Design review of a nanobody against a bacterial methyltransferase type 11 domain-containing protein

The surface this nanobody covered on its target, a bacterial methyltransferase type 11 domain-containing protein, was made up of two helical stretches and the loops beside them. All structures and changes in binding described here came from a computational model that judged predicted interfaces, and none was measured.

Target sequence: MTTPNQHWNKIFSSKTDPDLGWYEGDASQTLKFLDLIPLGEAVTIFLPGAGTSVLVDELLARGHKLILNDISDEALNKLKSRIGMNDRIIWLHHDISKPLSDDLPQADIWIDRAVLHFLLEETAIQGYFANLHSAIHKGGYALLAEFSTSGAPKCAGLELHLYSVEEMAERMGVEFKLVTHENFTFINPFGDPRPYIYALFRKYDG

Starting nanobody sequence: DVQLQESGGGLVQAGGSLRLSCAASGSLLSFLYVGWWRQAPGKEREFVARILAGSKIKLADSVKGRFTISIDSAENTLALQMNRLKPEDTAVYYCFAQGSKQYWGQGTQVTVSS

Residues are numbered sequentially along each chain, not by an antibody scheme. The starting binder reached the target's Q126 and A130 with CDR1, H133 and S134 with CDR2, and E170, R171 and V174 with CDR3. All mutations were in the binder. Each round was built on and compared with the best design so far, called the reference, which began as the starting sequence.

With R50N and L52V in CDR2, the binder in round 1 was predicted to grip the target far worse. R50 had formed a salt bridge with the target's E175, and L52 had rested against its H133. Asparagine removed the charge and valine shortened the hydrophobic reach. The model could not place the variant reliably, and the two effects could not be separated.

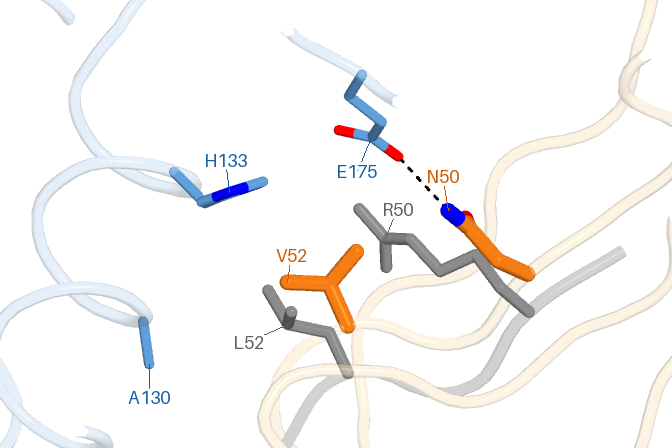
L52V and R50N near the target's A130, H133 and E175, with old side chains in gray, new ones in orange and target residues in blue. Only one of the repeated predictions is pictured each time, with dashes for its possible hydrogen bonds; the text goes by what most predictions agree on, which may be fewer bonds.

In round 2, the Y33D, R50H and S100I mutations greatly reduced predicted affinity, and no dependable complex emerged. Y33 in CDR1 had lain against the target's V174 and E175, while S100 in CDR3 had only grazed E122, E170 and R171. Bringing an acid toward E175 while removing its arginine partner may have been costly, though no mutation was tested alone.

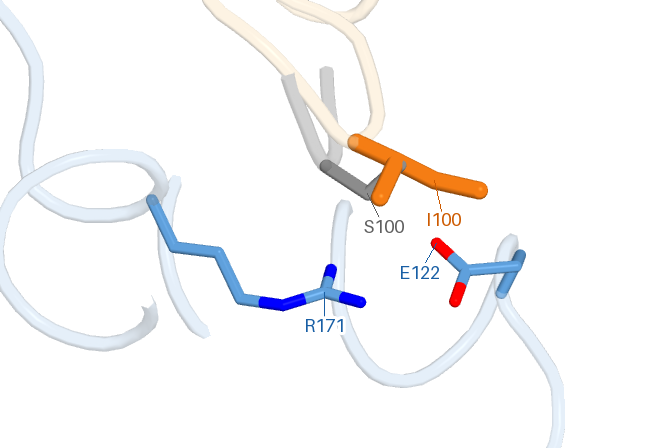
S100I beside the target's E122 and R171.

For the binder carrying A53V, F96Y and Q98A in round 3, the modelled association was strongly favored over the reference. In CDR2, V53 packed on the target's A130, which alanine had hardly reached. In CDR3, Y96 kept the ring contact with the target's V174 and added a hydrogen bond to its backbone, plausibly through the new hydroxyl. A98 gave up glutamine's hydrogen bonds to the backbone of the target's E170 and R171, and the binder's Y33 gained one to E175. Credit belonged to the set, which became the reference.

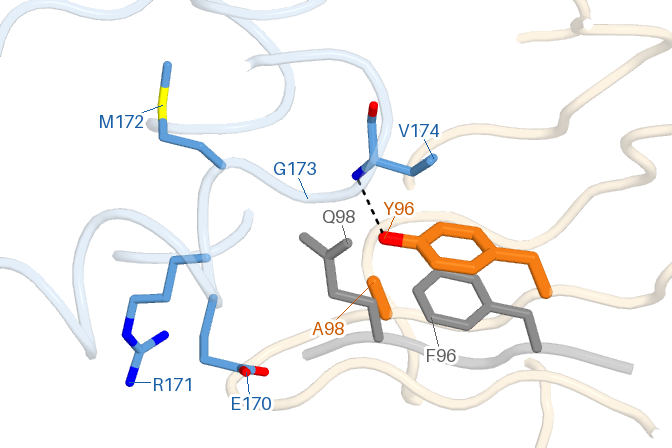
Q98A and F96Y along the target's stretch from E170 to V174.

Calculations for round 4 indicated that L32M, V53G and Q102D strongly disfavored complex formation. L32 in CDR1 had packed on the target's Q126, F129 and A130, and V53 on A130. Q102 in CDR3 had hydrogen-bonded to E170 and the backbone of V174. Glycine removed a packing group and aspartate put a negative charge near E170, either of which might explain why the pose became uncertain.

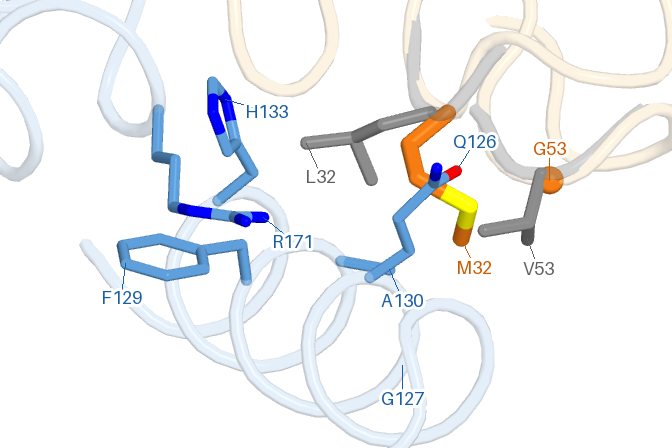
L32M and V53G, overlaid on the earlier design's pose, near the target's Q126, F129, A130 and H133.

With Y33L, Y96F and K101R in round 5, the computed grip was far weaker, and the binder had no trustworthy placement. The lost tyrosines had hydrogen-bonded to the target's E175 and the backbone of V174, and neither replacement had a hydroxyl to offer. K101 in CDR3 had only brushed E170, so the tyrosines seemed the likelier cause.

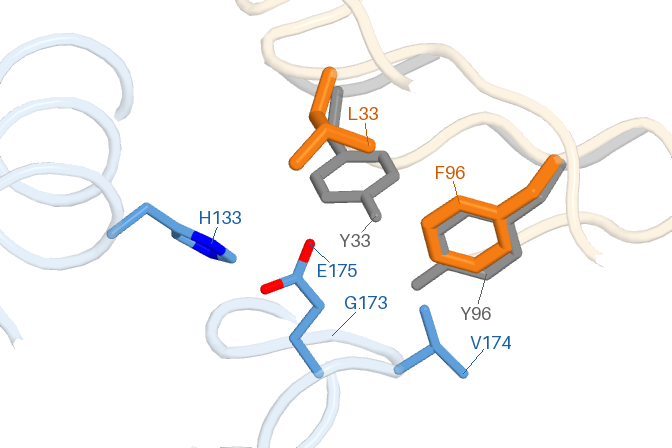
Y33L and Y96F, overlaid on the earlier design's pose, near the target's H133, V174 and E175.

The Y33L, S100K and Q102E mutations of round 6 reduced predicted affinity. L33 still touched the target's E175 but lost the hydrogen bond and the contact with H133. K100 reached the target's E122 at the price of lying near the like-charged R171. E102 packed on E170 without glutamine's hydrogen bonds, fitting the inability of a charged carboxylate to donate one to a backbone carbonyl. Any of these could have contributed.

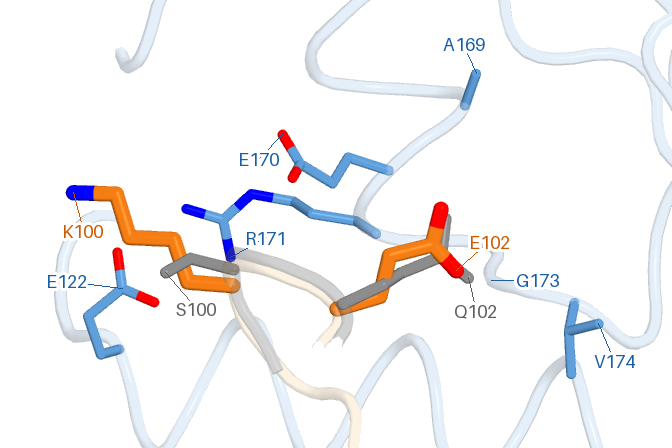
Q102E and S100K near the target's E122, E170, R171 and V174.

For the binder carrying S30L and V53Y in round 7, predicted association was favored over the reference. L30 in CDR1 kept the hydrogen bond to the target's Q126, which used the binder's backbone. Where valine had packed only on A130, Y53 spread across the target's P99, G127, A130 and N131, hydrogen-bonding to N131 and the G127 backbone. The small side chain of A130 and the absence of one at G127 probably left room for a ring. Although the binder's L32 lost some packing, both mutations were carried forward.

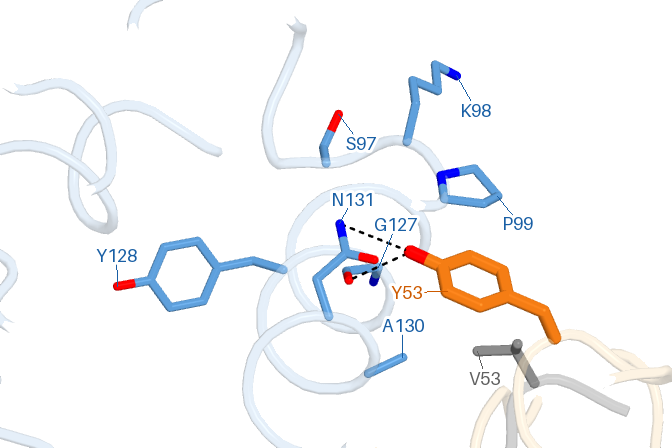
V53Y among the target's P99, G127, A130 and N131.

In round 8, the calculations indicated that K58R in CDR2 strongly disfavored complex formation. K58 had contacted the target's terminal G206 while lying near the like-charged K203. R58 instead formed a salt bridge with E175 and sat near K138, with which the binder's D61 also paired. However, the binder's L30 and L32 lost their backbone hydrogen bonds to Q126. The new salt bridges apparently came with a shift that loosened CDR1.

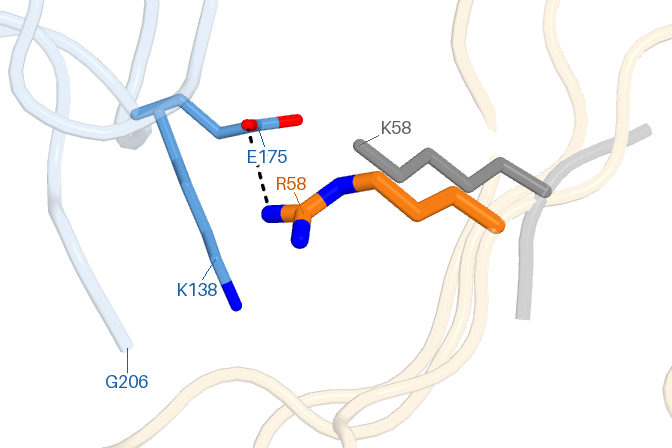
K58R with the target's K138, E175 and G206.

With F31D, L32A and Q102D, the binder in round 9 was expected to hold the target far less well, and its position was unresolved. F31 in CDR1 had scarcely met the target's Q126, but L32 had packed against it, which alanine was probably too short to do. Aspartate again replaced the amide that had served the V174 backbone. The individual costs remained unknown.

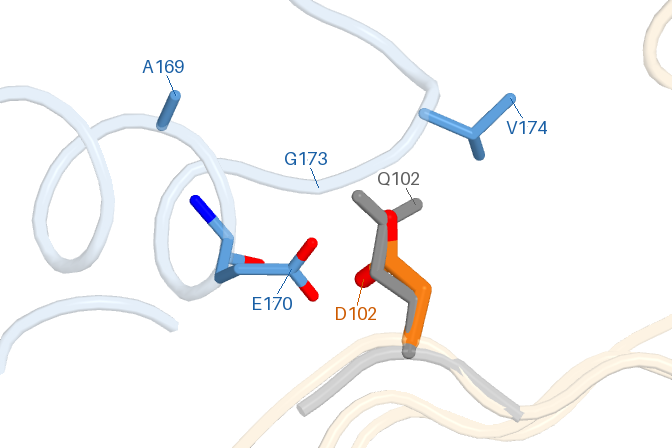
Q102D, overlaid on the earlier design's pose, near the target's E170, G173 and V174.

Round 10's L32T, R50E and L52F mutations sharply lowered computed affinity and left no credible pose. Threonine offered less hydrophobic surface to the target's Q126, and glutamate reversed a charge at the fringe of E175. Phenylalanine added bulk where L52 had fitted against A130 and S134. Lost packing, repulsion and crowding were all possible causes.

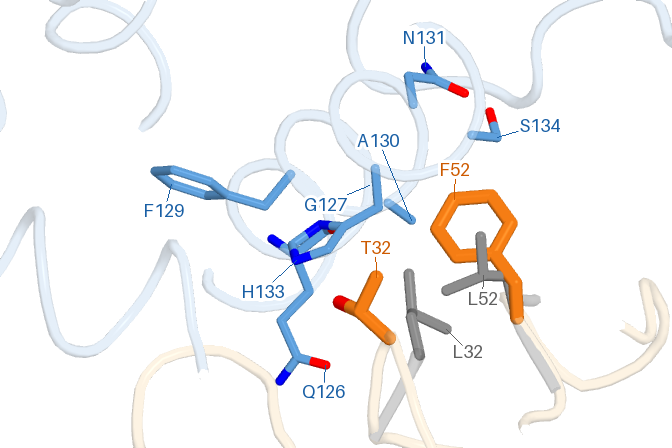
L52F and L32T, overlaid on the earlier design's pose, near the target's Q126, A130, H133 and S134.

For the binder carrying S100Y in round 11, modelled association was heavily disfavored relative to the reference. Y100 kept serine's backbone hydrogen bond to the target's E122 and added packing on R171. Elsewhere, the binder's Y53 lost its contact with P99 and its hydrogen bonds to G127 and N131. A large ring in CDR3 seemed to have unseated the more valuable one in CDR2.

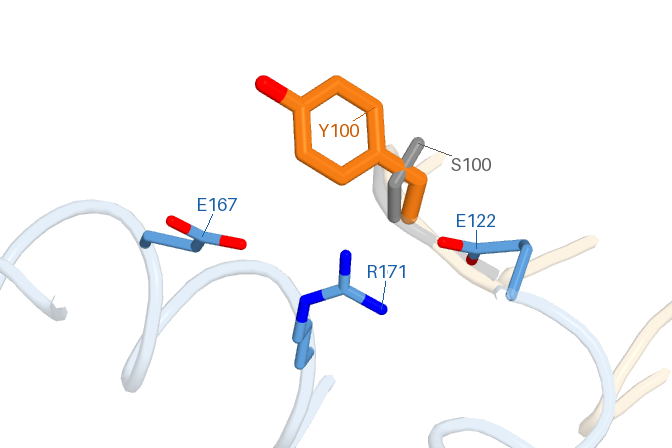
S100Y near the target's E122, E167 and R171.

The calculations in round 12 indicated that Y53R and S100E strongly disfavored the complex, for which no reliable arrangement was found. Arginine traded the ring lying across the target's P99, G127 and A130 for a flexible, charged chain. Glutamate placed an acid where serine's backbone had bonded to the acidic E122. Both looked chemically ill matched, but neither was isolated.

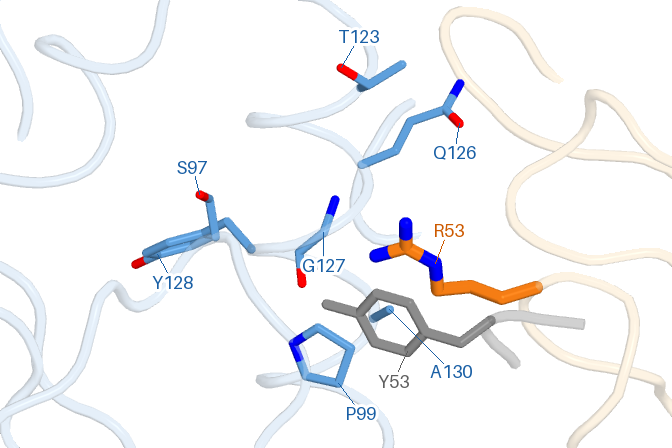
Y53R near the target's P99, Q126, G127 and A130.

With Y53F in round 13, the binder was predicted to grip the target better. F53 kept the packing on the target's P99, G127, A130 and N131 and extended it to K98, while losing the tyrosine's hydrogen bonds. This suggested that the ring was what the site rewarded, and that the hydroxyl's bonds had not repaid the cost of taking it out of water. This design became the reference.

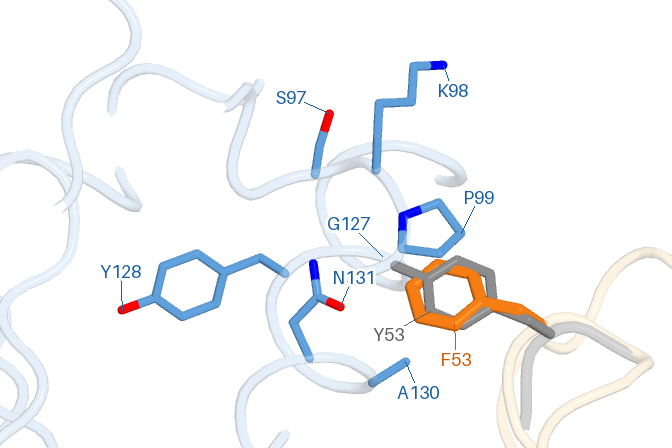
Y53F among the target's K98, P99, G127, A130 and N131.

In round 14, the Y33M, F53E and Q102A mutations greatly reduced expected affinity, and the model settled on no convincing pose. They removed the ring against the target's H133 and E175, the ring against P99 and A130, and the amide beside V174. With several anchors changed at once, the loss could not be apportioned.

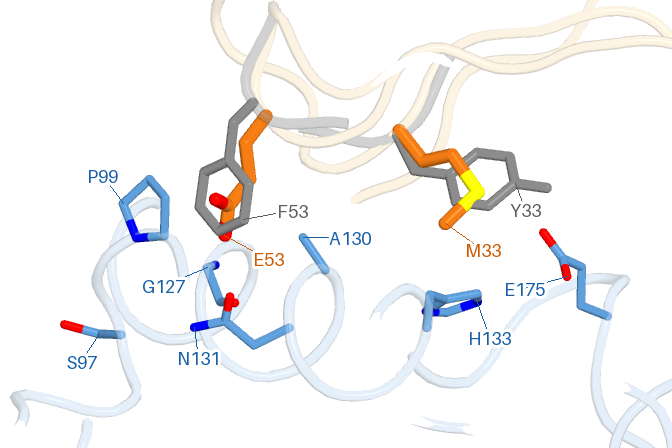
F53E and Y33M, overlaid on the earlier design's pose, near the target's P99, A130, H133 and E175.

For the binder carrying R50N alone in round 15, computed association was strongly disfavored relative to the reference, with no secure placement. By then R50 only skimmed the target's S134 and E175, so its contacts did not explain the result. Its positive charge may have mattered at longer range, or it may have supported neighboring binder side chains.

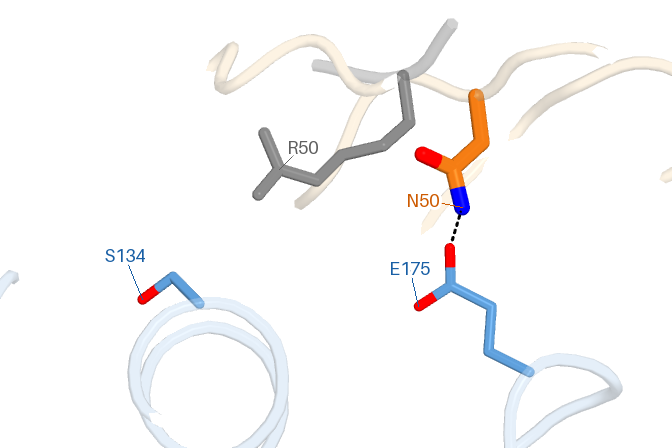
R50N near the target's S134 and E175.

Calculations for round 16 indicated that F53G strongly disfavored complex formation. Glycine made no lasting contact with the target, vacating the site between P99 and N131. The binder's L52 also lost its packing on S134, and its K56 and S100 lost hydrogen bonds to the target's L100 and E122. Renewed packing by the binder's L32 did not compensate, suggesting that the ring had steadied the wider interface.

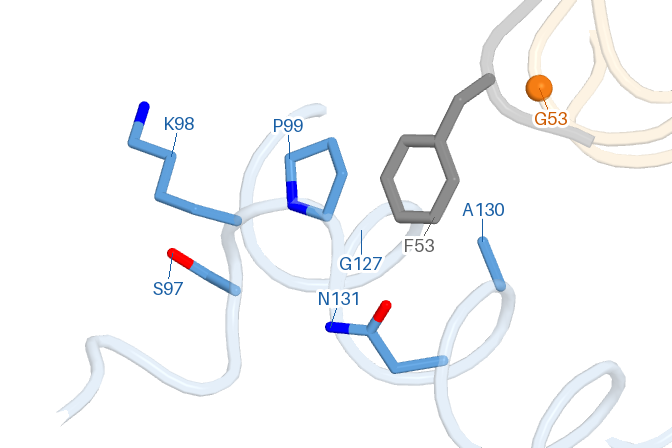
F53G near the target's K98, P99, G127, A130 and N131.

With Y33M alone in round 17, the predicted grip was far worse and the pose could not be established. Y33 had packed on the target's H133 and E175 and hydrogen-bonded to E175. Methionine offered neither a flat ring nor a hydroxyl, and this result could not say which mattered more.

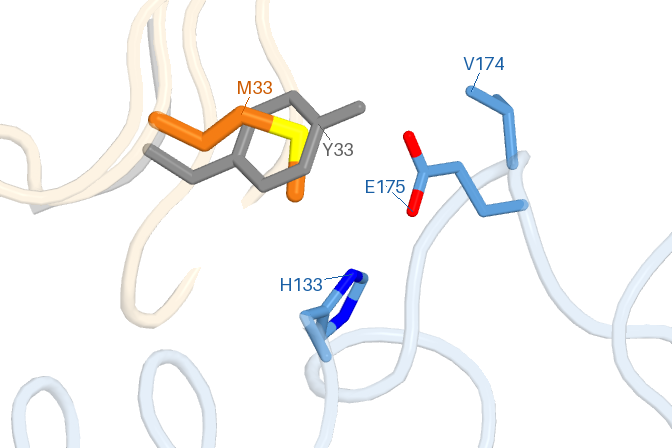
Y33M near the target's H133, V174 and E175.

The best design overall was that of round 13, which carried S30L, A53F, F96Y and Q98A. It was predicted to bind far better than the start, with a confidently modelled interface.

Final nanobody sequence: DVQLQESGGGLVQAGGSLRLSCAASGSLLLFLYVGWWRQAPGKEREFVARILFGSKIKLADSVKGRFTISIDSAENTLALQMNRLKPEDTAVYYCYAAGSKQYWGQGTQVTVSS

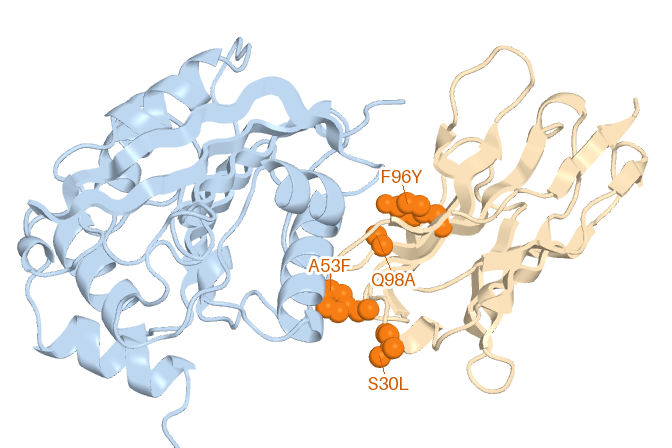
The whole final complex, with the target in pale blue, the binder in pale orange and side chains that differ from the start as orange spheres.

For this target, the predictions favored an aromatic ring at binder position 53, preferably phenylalanine, lying across the target's K98, P99, G127, A130 and N131. They also favored tyrosine at 33 against H133 and E175, and keeping R50, K58 and a small residue such as serine at 100. Each of these was supported by a single mutation. Evidence from combined mutations pointed to tyrosine at 96 and glutamine at 102 for hydrogen bonding to the target's V174 backbone, and to leucines at 32 and 52 for packing along the helix from Q126 to S134.

The predictions argued against emptying position 53 and, less directly, against charging it or placing acids near the target's E122, E170 and E175. They also disfavored added bulk or new salt bridges when these came at the expense of the seating of the ring at 53 or the CDR1 backbone hydrogen bonds to the target's Q126.